The binder covered a surface of the heat shock protein HspQ from Planctomycetota that consisted mainly of loops, with contributions from strands and a helix. Tyrosines and arginines lay there beside a run of small residues whose backbone offered hydrogen-bonding partners. Every structure and every statement about binding below comes from computation, not from experiment.

Target sequence (possibly one domain of the protein): MRKVEGDSMTGGDDEIFDDLPRFVPGQLVRHRRYGYRGVVVDFDMRCQADDDWYRSNRTQPDRDQPWYHVLADGSSAVTYAAESSLEDDVISAPVRHPVVDRFFEPFDSGAGRYDRNDQPWQGWMQS

Starting sequence of the 80-residue minibinder: QLYTTQDLMDAIYDLAAENPGLSKEELKETVRGFLEKLYENGQLDPSFPENFPINLAFMFRVVDHVYDHVAEERRRRRRQ

Backbone model:
Amino acid sequence: MRKVEGDSMTGGDDEIFDDLPRFVPGQLVRHRRYGYRGVVVDFDMRCQADDDWYRSNRTQPDRDQPWYHVLADGSSAVTYAAESSLEDDVISAPVRHPVVDRFFEPFDSGAGRYDRNDQPWQGWMQS
Amino acid sequence: QLYTTQDLMDAIYDLAAENPGLSKEELKETVRGFLEKLYENGQLDPSFPENFPINLAFMFRVVDHVYDHVAEERRRRRRQ
Repeated sequence: MRKVEGDSMTGGDDEIFDDLPRFVPGQLVRHRRYGYRGVVVDFDMRCQADDDWYRSNRTQPDRDQPWYHVLADGSSAVTYAAESSLEDDVISAPVRHPVVDRFFEPFDSGAGRYDRNDQPWQGWMQS
Repeated sequence: QLYTTQDLMDAIYDLAAENPGLSKEELKETVRGFLEKLYENGQLDPSFPENFPINLAFMFRVVDHVYDHVAEERRRRRRQ
């Protein structure tokens, strides 16, 4: 995660805050709190949910980290989860979701991931 | 008011945390009844229509994980 210049006085030593997200579209993830697995379809570099949604959740992970749109396996749900709430999925199996084939090429069983196609993500409709 | 998948998962967590005397099976039956009511009343926020058995199976997998997770949180808290 890259620092913005306005608040940093340190020269050259802060590239440890590079802004790269930990997960990428097509990667399989698992939610640490709820245990579901899924595939990342898109992400935001910080939480884009409105304050009402954010405050309504039982946990309030830091908004200033990447947040991921996830197609939850075995459901029609699309969830929105902070980077800190997710971990790598180790099952390496396809995700069963009605729209997975809309956004991805077929599952790559050798790589244990999906490859994103060109269909734009419309985003999770919030409030 | 529509319940999102996030709302349902939080409700499962709260039920497990607030009711340590419930067995996993009792928690699943409570979740089944709640989901039936939401489905019958049109209170689920659908991104895509899904049938009740599929959604229930997903929520049961969440119950399985959450039940164990809450029990571990109680053990960790007692050791603080």

In the starting model, Gln6, Met9, Asp10, Tyr13 and Asp14 of the binder's first helix lay against target Arg33, Tyr34, Tyr36, Asn57 and Arg58. From its fourth helix, Phe58, Arg61 and His65 reached target residues 32 to 36 and 72 to 75. All substitutions were in the binder, and each mutant was made from and compared with the parent sequence, meaning the best design up to that point.

## Mutant 1: R61W

R61W was predicted to be harmful. In the binder's fourth helix, Arg61 had hydrogen-bonded to the backbone of target Asp73, although it lay near the like charge of target Arg96. Tryptophan removed that charge and rested against target Gly35 and Tyr36, but gave up the hydrogen bond. New contacts elsewhere, including a salt bridge from binder Asp10 to target Arg33, did not compensate, suggesting that the backbone bond outweighed the possible repulsion.

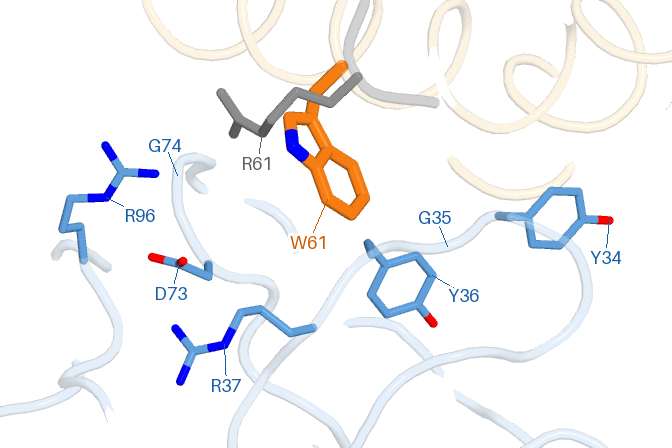
R61W near target Tyr36, Asp73 and Arg96, with the old side chain in gray, the new one in orange and target residues in blue. These views use one predicted model apiece and draw its polar contacts as dashes; the description keeps to bonds found in a majority of the models.

## Mutant 2: S47L/F58W/V66F

S47L/F58W/V66F gave a much poorer predicted binder, for which no reliable binding arrangement emerged. Binder Phe58 had nestled against target Tyr36, Ala72 and Ser75, while Ser47 in the third helix had only grazed target Ser76, and Val66 had grazed target Arg33 and Tyr34. Every replacement was bulkier, so crowding was a plausible cause, but no single substitution could be blamed.

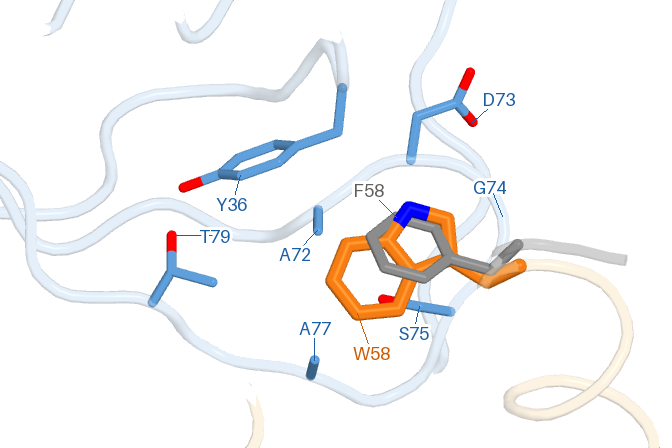
F58W beside target Tyr36, Ala72 and Ser75.

## Mutant 3: H65N/H69G

With H65N/H69G, the modelled interface improved. In the fourth helix, binder His65 had hydrogen-bonded to the backbone of target Arg32 and leaned on Tyr34 and Gly35. Asn65 instead bonded to the backbone of Tyr34 and Gly35 while staying against Gly35. Its compact amide, able to donate and accept hydrogen bonds, appeared well suited to this exposed main chain.

Binder His69 had only brushed target Arg32 and Arg33, and Gly69 made no lasting contact. Binder Gln6, Asn51 and Ile54 also gained packing with target Trp53, Ser76 and Ser75, respectively. The substitutions were not tested separately, and both were carried forward in the new parent sequence.

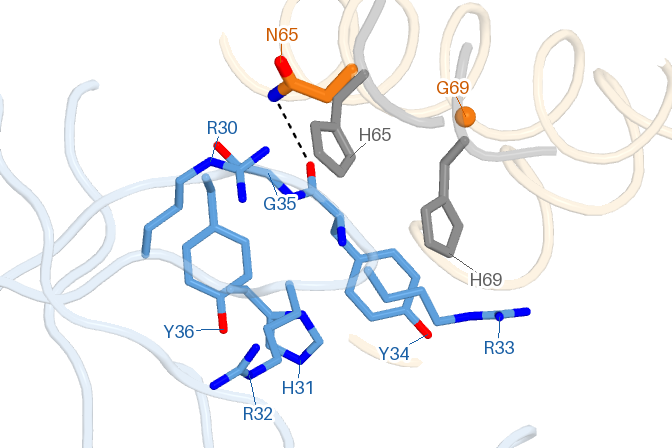
H65N/H69G alongside target Arg32, Arg33, Tyr34 and Gly35.

## Mutant 4: Y3A

Y3A was predicted to be strongly damaging. Neither tyrosine nor alanine at this loop position, near the binder's amino terminus, made persistent contact with the target. Nevertheless, binder Asn51 lost its packing against target Ser76, and binder Asn55 lost its hydrogen bonds to the same serine. The effect was presumably indirect, and the contacts did not reveal how it arose.

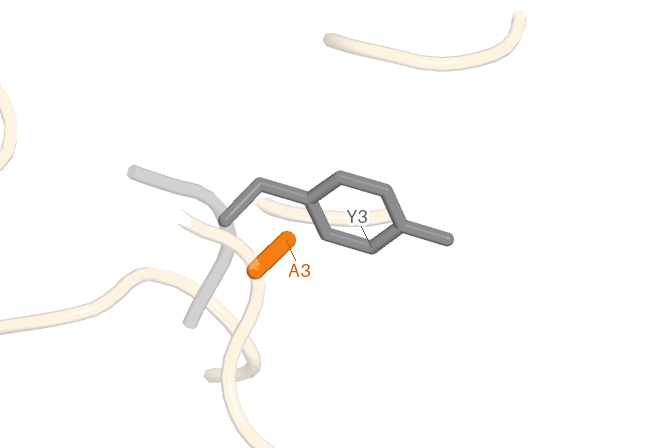
Y3A, with no target residue close enough to be drawn.

## Mutant 5: Y13I

Y13I was expected to hurt binding. Tyr13, in the binder's first helix, had lain against target Arg33. Isoleucine touched both Arg33 and Tyr34, but its neighbors rearranged. Binder Gln6 exchanged its hydrogen bond to target Tyr34 for packing and left Trp53, while binder Asp10 gained a salt bridge to target Arg33 but lost its bond to the Arg58 backbone. A flat aromatic ring may have suited the arginine better than a branched side chain, while preserving the nearby polar contacts.

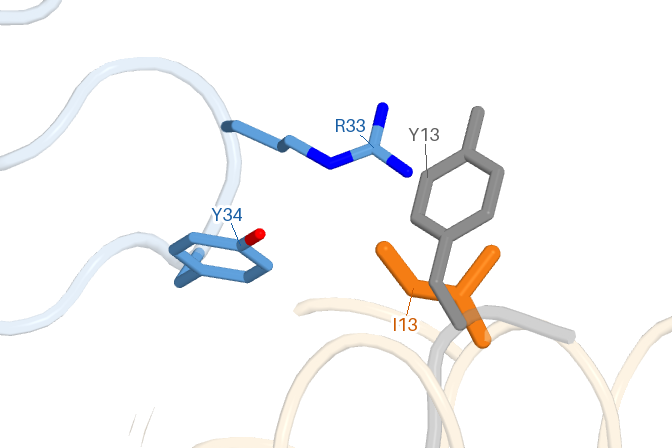
Y13I next to target Arg33 and Tyr34.

## Mutant 6: Y3A/V63A/R78A

Y3A/V63A/R78A was predicted to be helpful. None of these binder positions, one in the amino-terminal loop and the others in the fourth helix, held a steady contact with the target before or after, so the contacts did not explain the gain. Because Y3A alone had been strongly unfavorable, its effect evidently depended on the accompanying substitutions. All three entered the parent sequence.

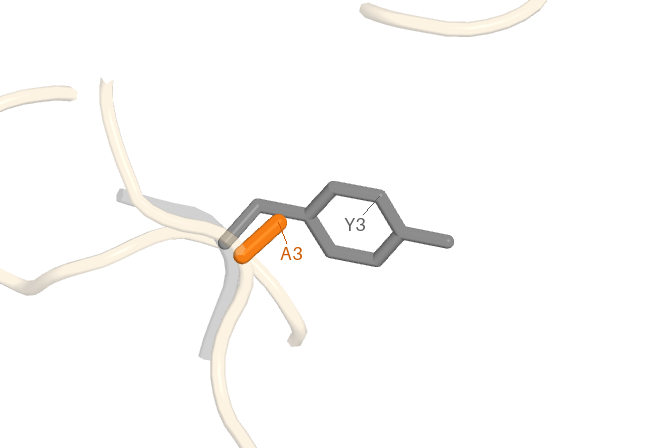
Y3A as modelled in the triple mutant, with no target residue near enough to be shown.

## Mutant 7: D45E

D45E produced a better predicted binder. The substitution lengthened an acidic side chain in a binder loop by one methylene group without altering its charge. Neither Asp45 nor Glu45 engaged the target consistently, which left the improvement unexplained. Glu45 was kept in the parent sequence.

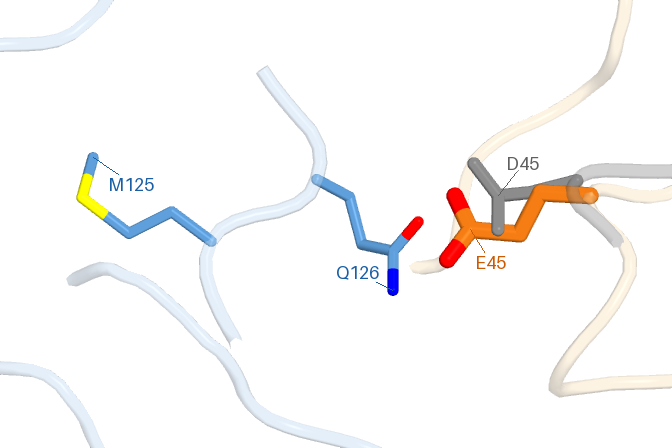
D45E with target Met125 and Gln126.

## Mutant 8: Q6I

The modelled interface deteriorated sharply with Q6I. Gln6, in the binder's first helix, had hydrogen-bonded to target Tyr34 while lying against Trp53 and Asn57. Isoleucine could not form that bond and only skimmed the latter two residues. Binder Asn65 also lost its bond to the backbone of target Tyr34. The site seemed to need the reach and polar tip of glutamine more than added hydrophobicity.

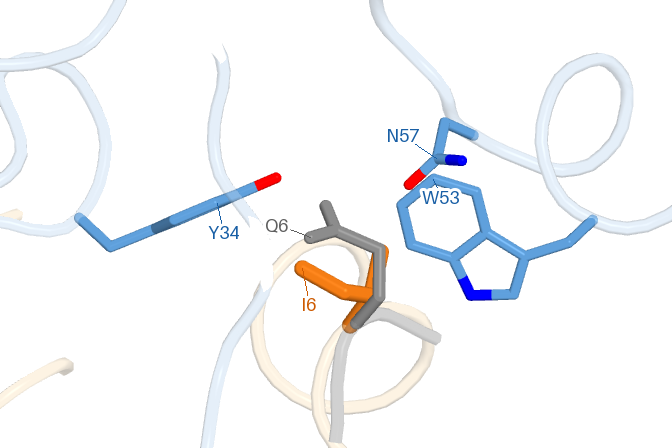
Q6I among target Tyr34, Trp53 and Asn57.

## Mutant 9: F58P/R61L/N65I

F58P/R61L/N65I was predicted to be severely harmful, and the binder could not be placed on the target with confidence. In the parent sequence, Phe58 had contacted target Tyr36, Ala72, Gly74 and Ser75. Binder Arg61 had by then been bonded to the backbone of target Gly74, and Asn65 to that of Tyr34 and Gly35. The mutant removed the aromatic ring and both polar side chains, and the proline may also have distorted the fourth helix. These effects could not be separated.

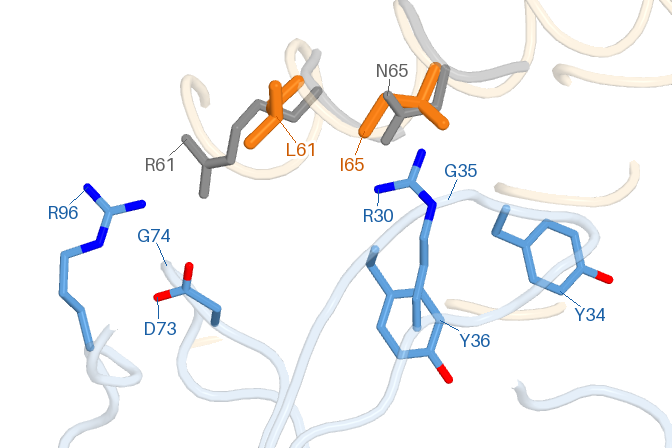
N65I and R61L near target Tyr34, Gly35 and Gly74, with the mutant laid onto the earlier design's pose.

## Mutant 10: R61I

R61I was expected to hurt. Isoleucine lost the hydrogen bond from binder Arg61 to the target Gly74 backbone and found no stable contact in its place. The bond from binder Asn65 to the target Tyr34 backbone also disappeared. As with tryptophan, removing the positive charge near target Arg96 brought no net benefit, consistent with a preference for a long hydrogen-bond donor able to reach this loop.

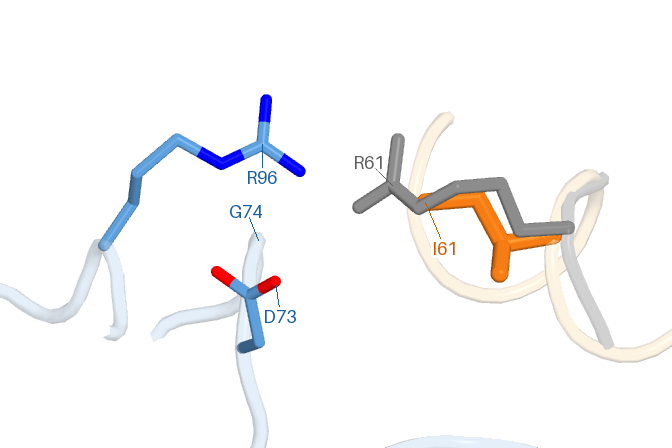
R61I facing target Asp73, Gly74 and Arg96.

## Mutant 11: V66L

V66L yielded a poorer predicted binder. Val66, in the binder's fourth helix, had rested on target Tyr34. The longer leucine reached Arg33 as well, and binder Val62 gained contact with Tyr34, but binder Asn65 lost its hydrogen bonds to the backbone of target Tyr34 and Gly35. The extra bulk probably shifted the helix enough to trade well-aligned polar contacts for less useful packing.

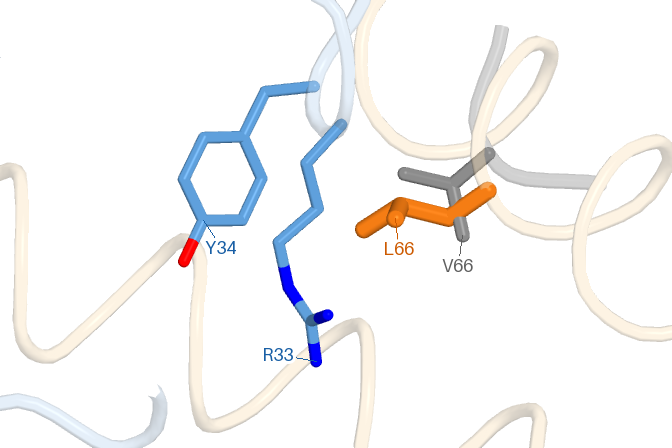
V66L beside target Arg33 and Tyr34.

## Mutant 12: M9F/A17V

M9F/A17V, both in the first helix, was predicted to be damaging. Binder Met9 had lain against target Tyr34 and Tyr36, and phenylalanine kept these partners while adding Thr79. Position 17 stayed out of regular contact with the target. Binder Val62 again met target Tyr34, and Asn65 again lost its bonds to the target backbone. The rigid ring may have fitted less well than flexible methionine, although a contribution from A17V could not be excluded.

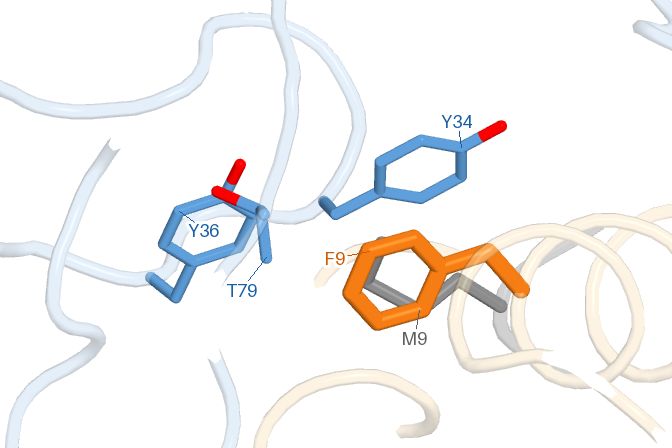
M9F with target Tyr34, Tyr36 and Thr79.

## Mutant 13: I54H

With I54H, the modelled interface deteriorated. Ile54, in the binder's fourth helix, had sat against target Ser75, whereas histidine made only glancing contact with Gly74. Binder Asn51 lost its packing with target Ser76, and Asn65 lost its bond to the target Tyr34 backbone. An aliphatic side chain appeared to fit this loop better than a flat, polar ring.

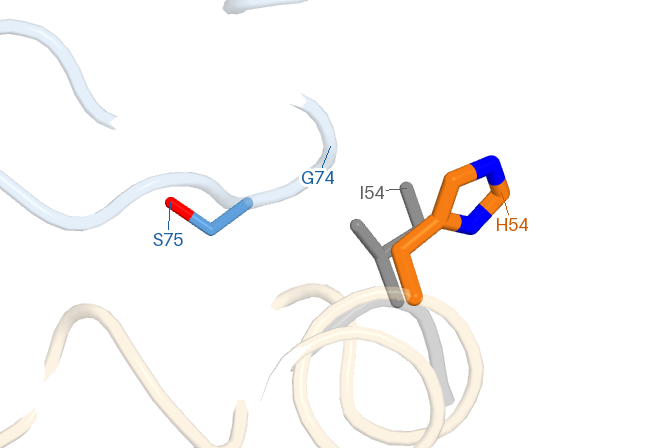
I54H near target Gly74 and Ser75.

## Mutant 14: D10F/N51L/N55R

D10F/N51L/N55R was expected to hurt binding substantially. Binder Asp10 had hydrogen-bonded to target Tyr34 and the Arg58 backbone, while phenylalanine lay against Trp53, Ser56 and Asn57 instead. Binder Gln6 gave up its bond to target Tyr34 and moved to Thr79 and Tyr80.

Contacts with target Ser76 were also stripped away. Leu51, in a binder loop, no longer rested on it, Arg55 only brushed it where Asn55 had bonded to its side chain and backbone, and binder Ser47 lost a backbone hydrogen bond to it. Disruption of either polar network could have accounted for the outcome.

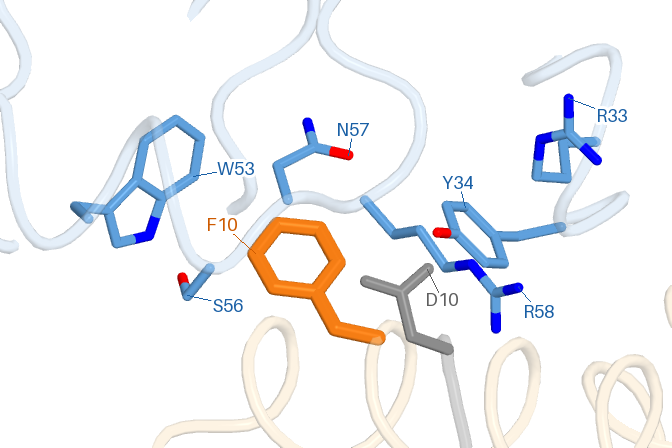
D10F amid target Tyr34, Trp53, Ser56, Asn57 and Arg58.

## Mutant 15: M9F/E26Q/N65D

M9F/E26Q/N65D was predicted to be harmful. Binder Phe9 again added target Thr79 to its contacts with Tyr34 and Tyr36, and position 26 in the second helix had no consistent target partner in either form. Binder Asp65 stayed against target Gly35 but lacked the hydrogen bonds that asparagine had made to the backbone. This fitted a need for the amide's donor group, although the similar loss in the earlier M9F mutant prevented assigning the result to N65D.

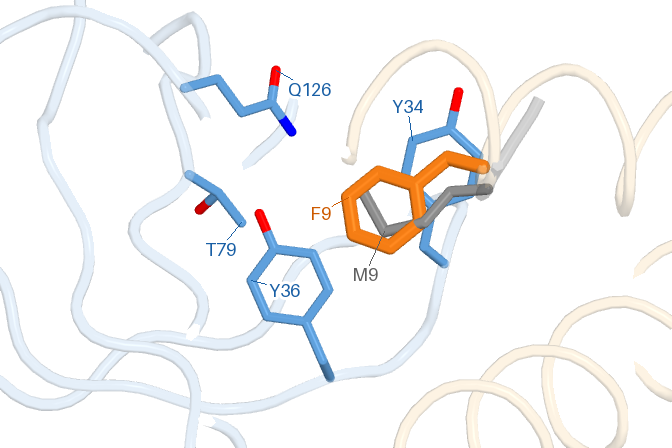
M9F as modelled in the triple mutant, near target Tyr34, Tyr36 and Thr79.

## Mutant 16: N55K/N65K

N55K/N65K gave a far poorer predicted binder, which adopted a different pose. Binder Lys55 lost the bonds that asparagine had made to target Ser76 and found no steady partner. Binder Lys65 left target Tyr34 and Gly35, forming salt bridges with Asp42 and Asp44 and contacting Phe43 through packing and a backbone hydrogen bond. The long, charged side chains apparently could not replace the short amides, and the new salt bridges did not offset the loss.

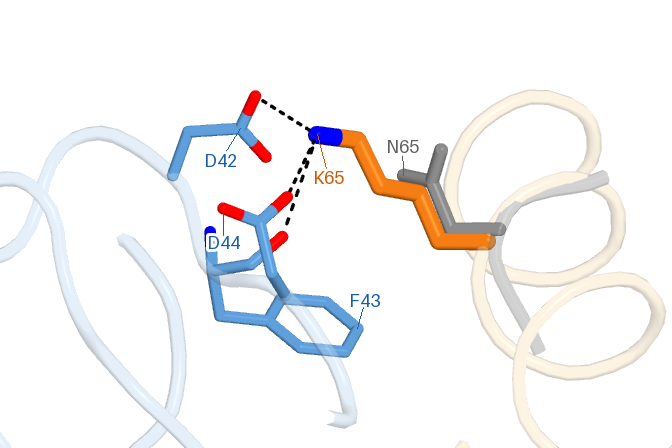
N65K near target Asp42, Phe43 and Asp44, with the old binder laid onto the new pose.

## Mutant 17: T5N

T5N was predicted to be damaging. Thr5, in the binder's first helix, had lightly touched target Ala77 and Thr79, and asparagine retained only the faint contact with Ala77. Binder Phe58 lost contact with target Gly74, and Asn65 lost its bond to the target Tyr34 backbone. The small local change did not readily explain these more distant losses.

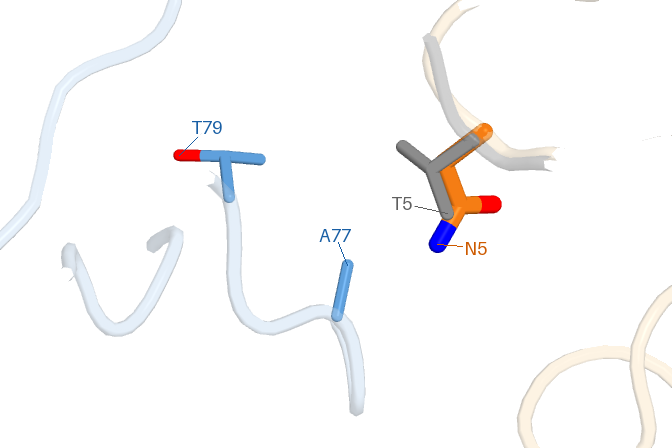
T5N beside target Ala77 and Thr79.

## Final design and target preferences

The best design was mutant 7, which combined Y3A/D45E/V63A/H65N/H69G/R78A. It was a much better predicted binder than the starting design, and its interface was modelled with confidence.

Final sequence: QLATTQDLMDAIYDLAAENPGLSKEELKETVRGFLEKLYENGQLEPSFPENFPINLAFMFRVADNVYDGVAEERRRRARQ

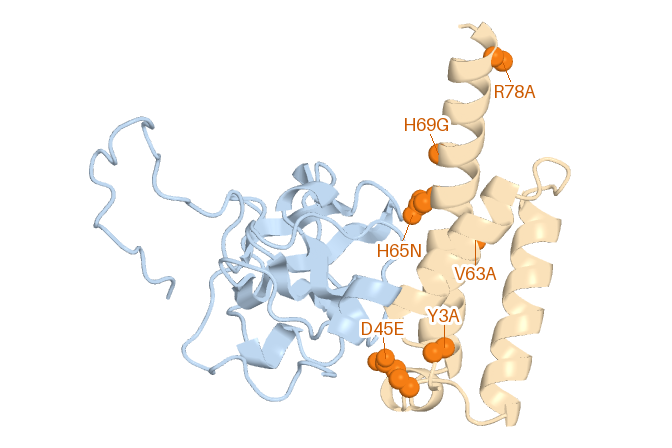
The whole final complex, with the target in pale blue, the binder in pale orange and the side chains that differ from the start as orange spheres.

The predictions favored a binder that surrounded target Tyr34 with well-matched polar groups and moderately sized nonpolar ones. In the first helix, this meant glutamine at 6 and aspartate at 10 for hydrogen bonding, methionine at 9 against target Tyr34 and Tyr36, and tyrosine at 13 against target Arg33. Binder Asp14 supplied a salt bridge to target Arg58 but was never varied.

In the fourth helix, the favored arrangement placed asparagine at 65 against the target Tyr34 and Gly35 backbone, with compact valine at 66 beside it. The target loop from Gly74 to Ser76 was best met by isoleucine at 54, asparagine at 55, phenylalanine at 58 and arginine at 61, supported by binder Ser47 and Asn51. Evidence for positions 9, 10, 47, 51, 55, 58 and 65 came only from combined substitutions.

The predictions disfavored replacing hydrogen-bonding side chains with hydrophobic ones, adding bulk around target Tyr34, and exchanging the interface asparagines for charged residues. Extra packing or a new salt bridge repeatedly failed to make up for lost hydrogen bonds to the target backbone.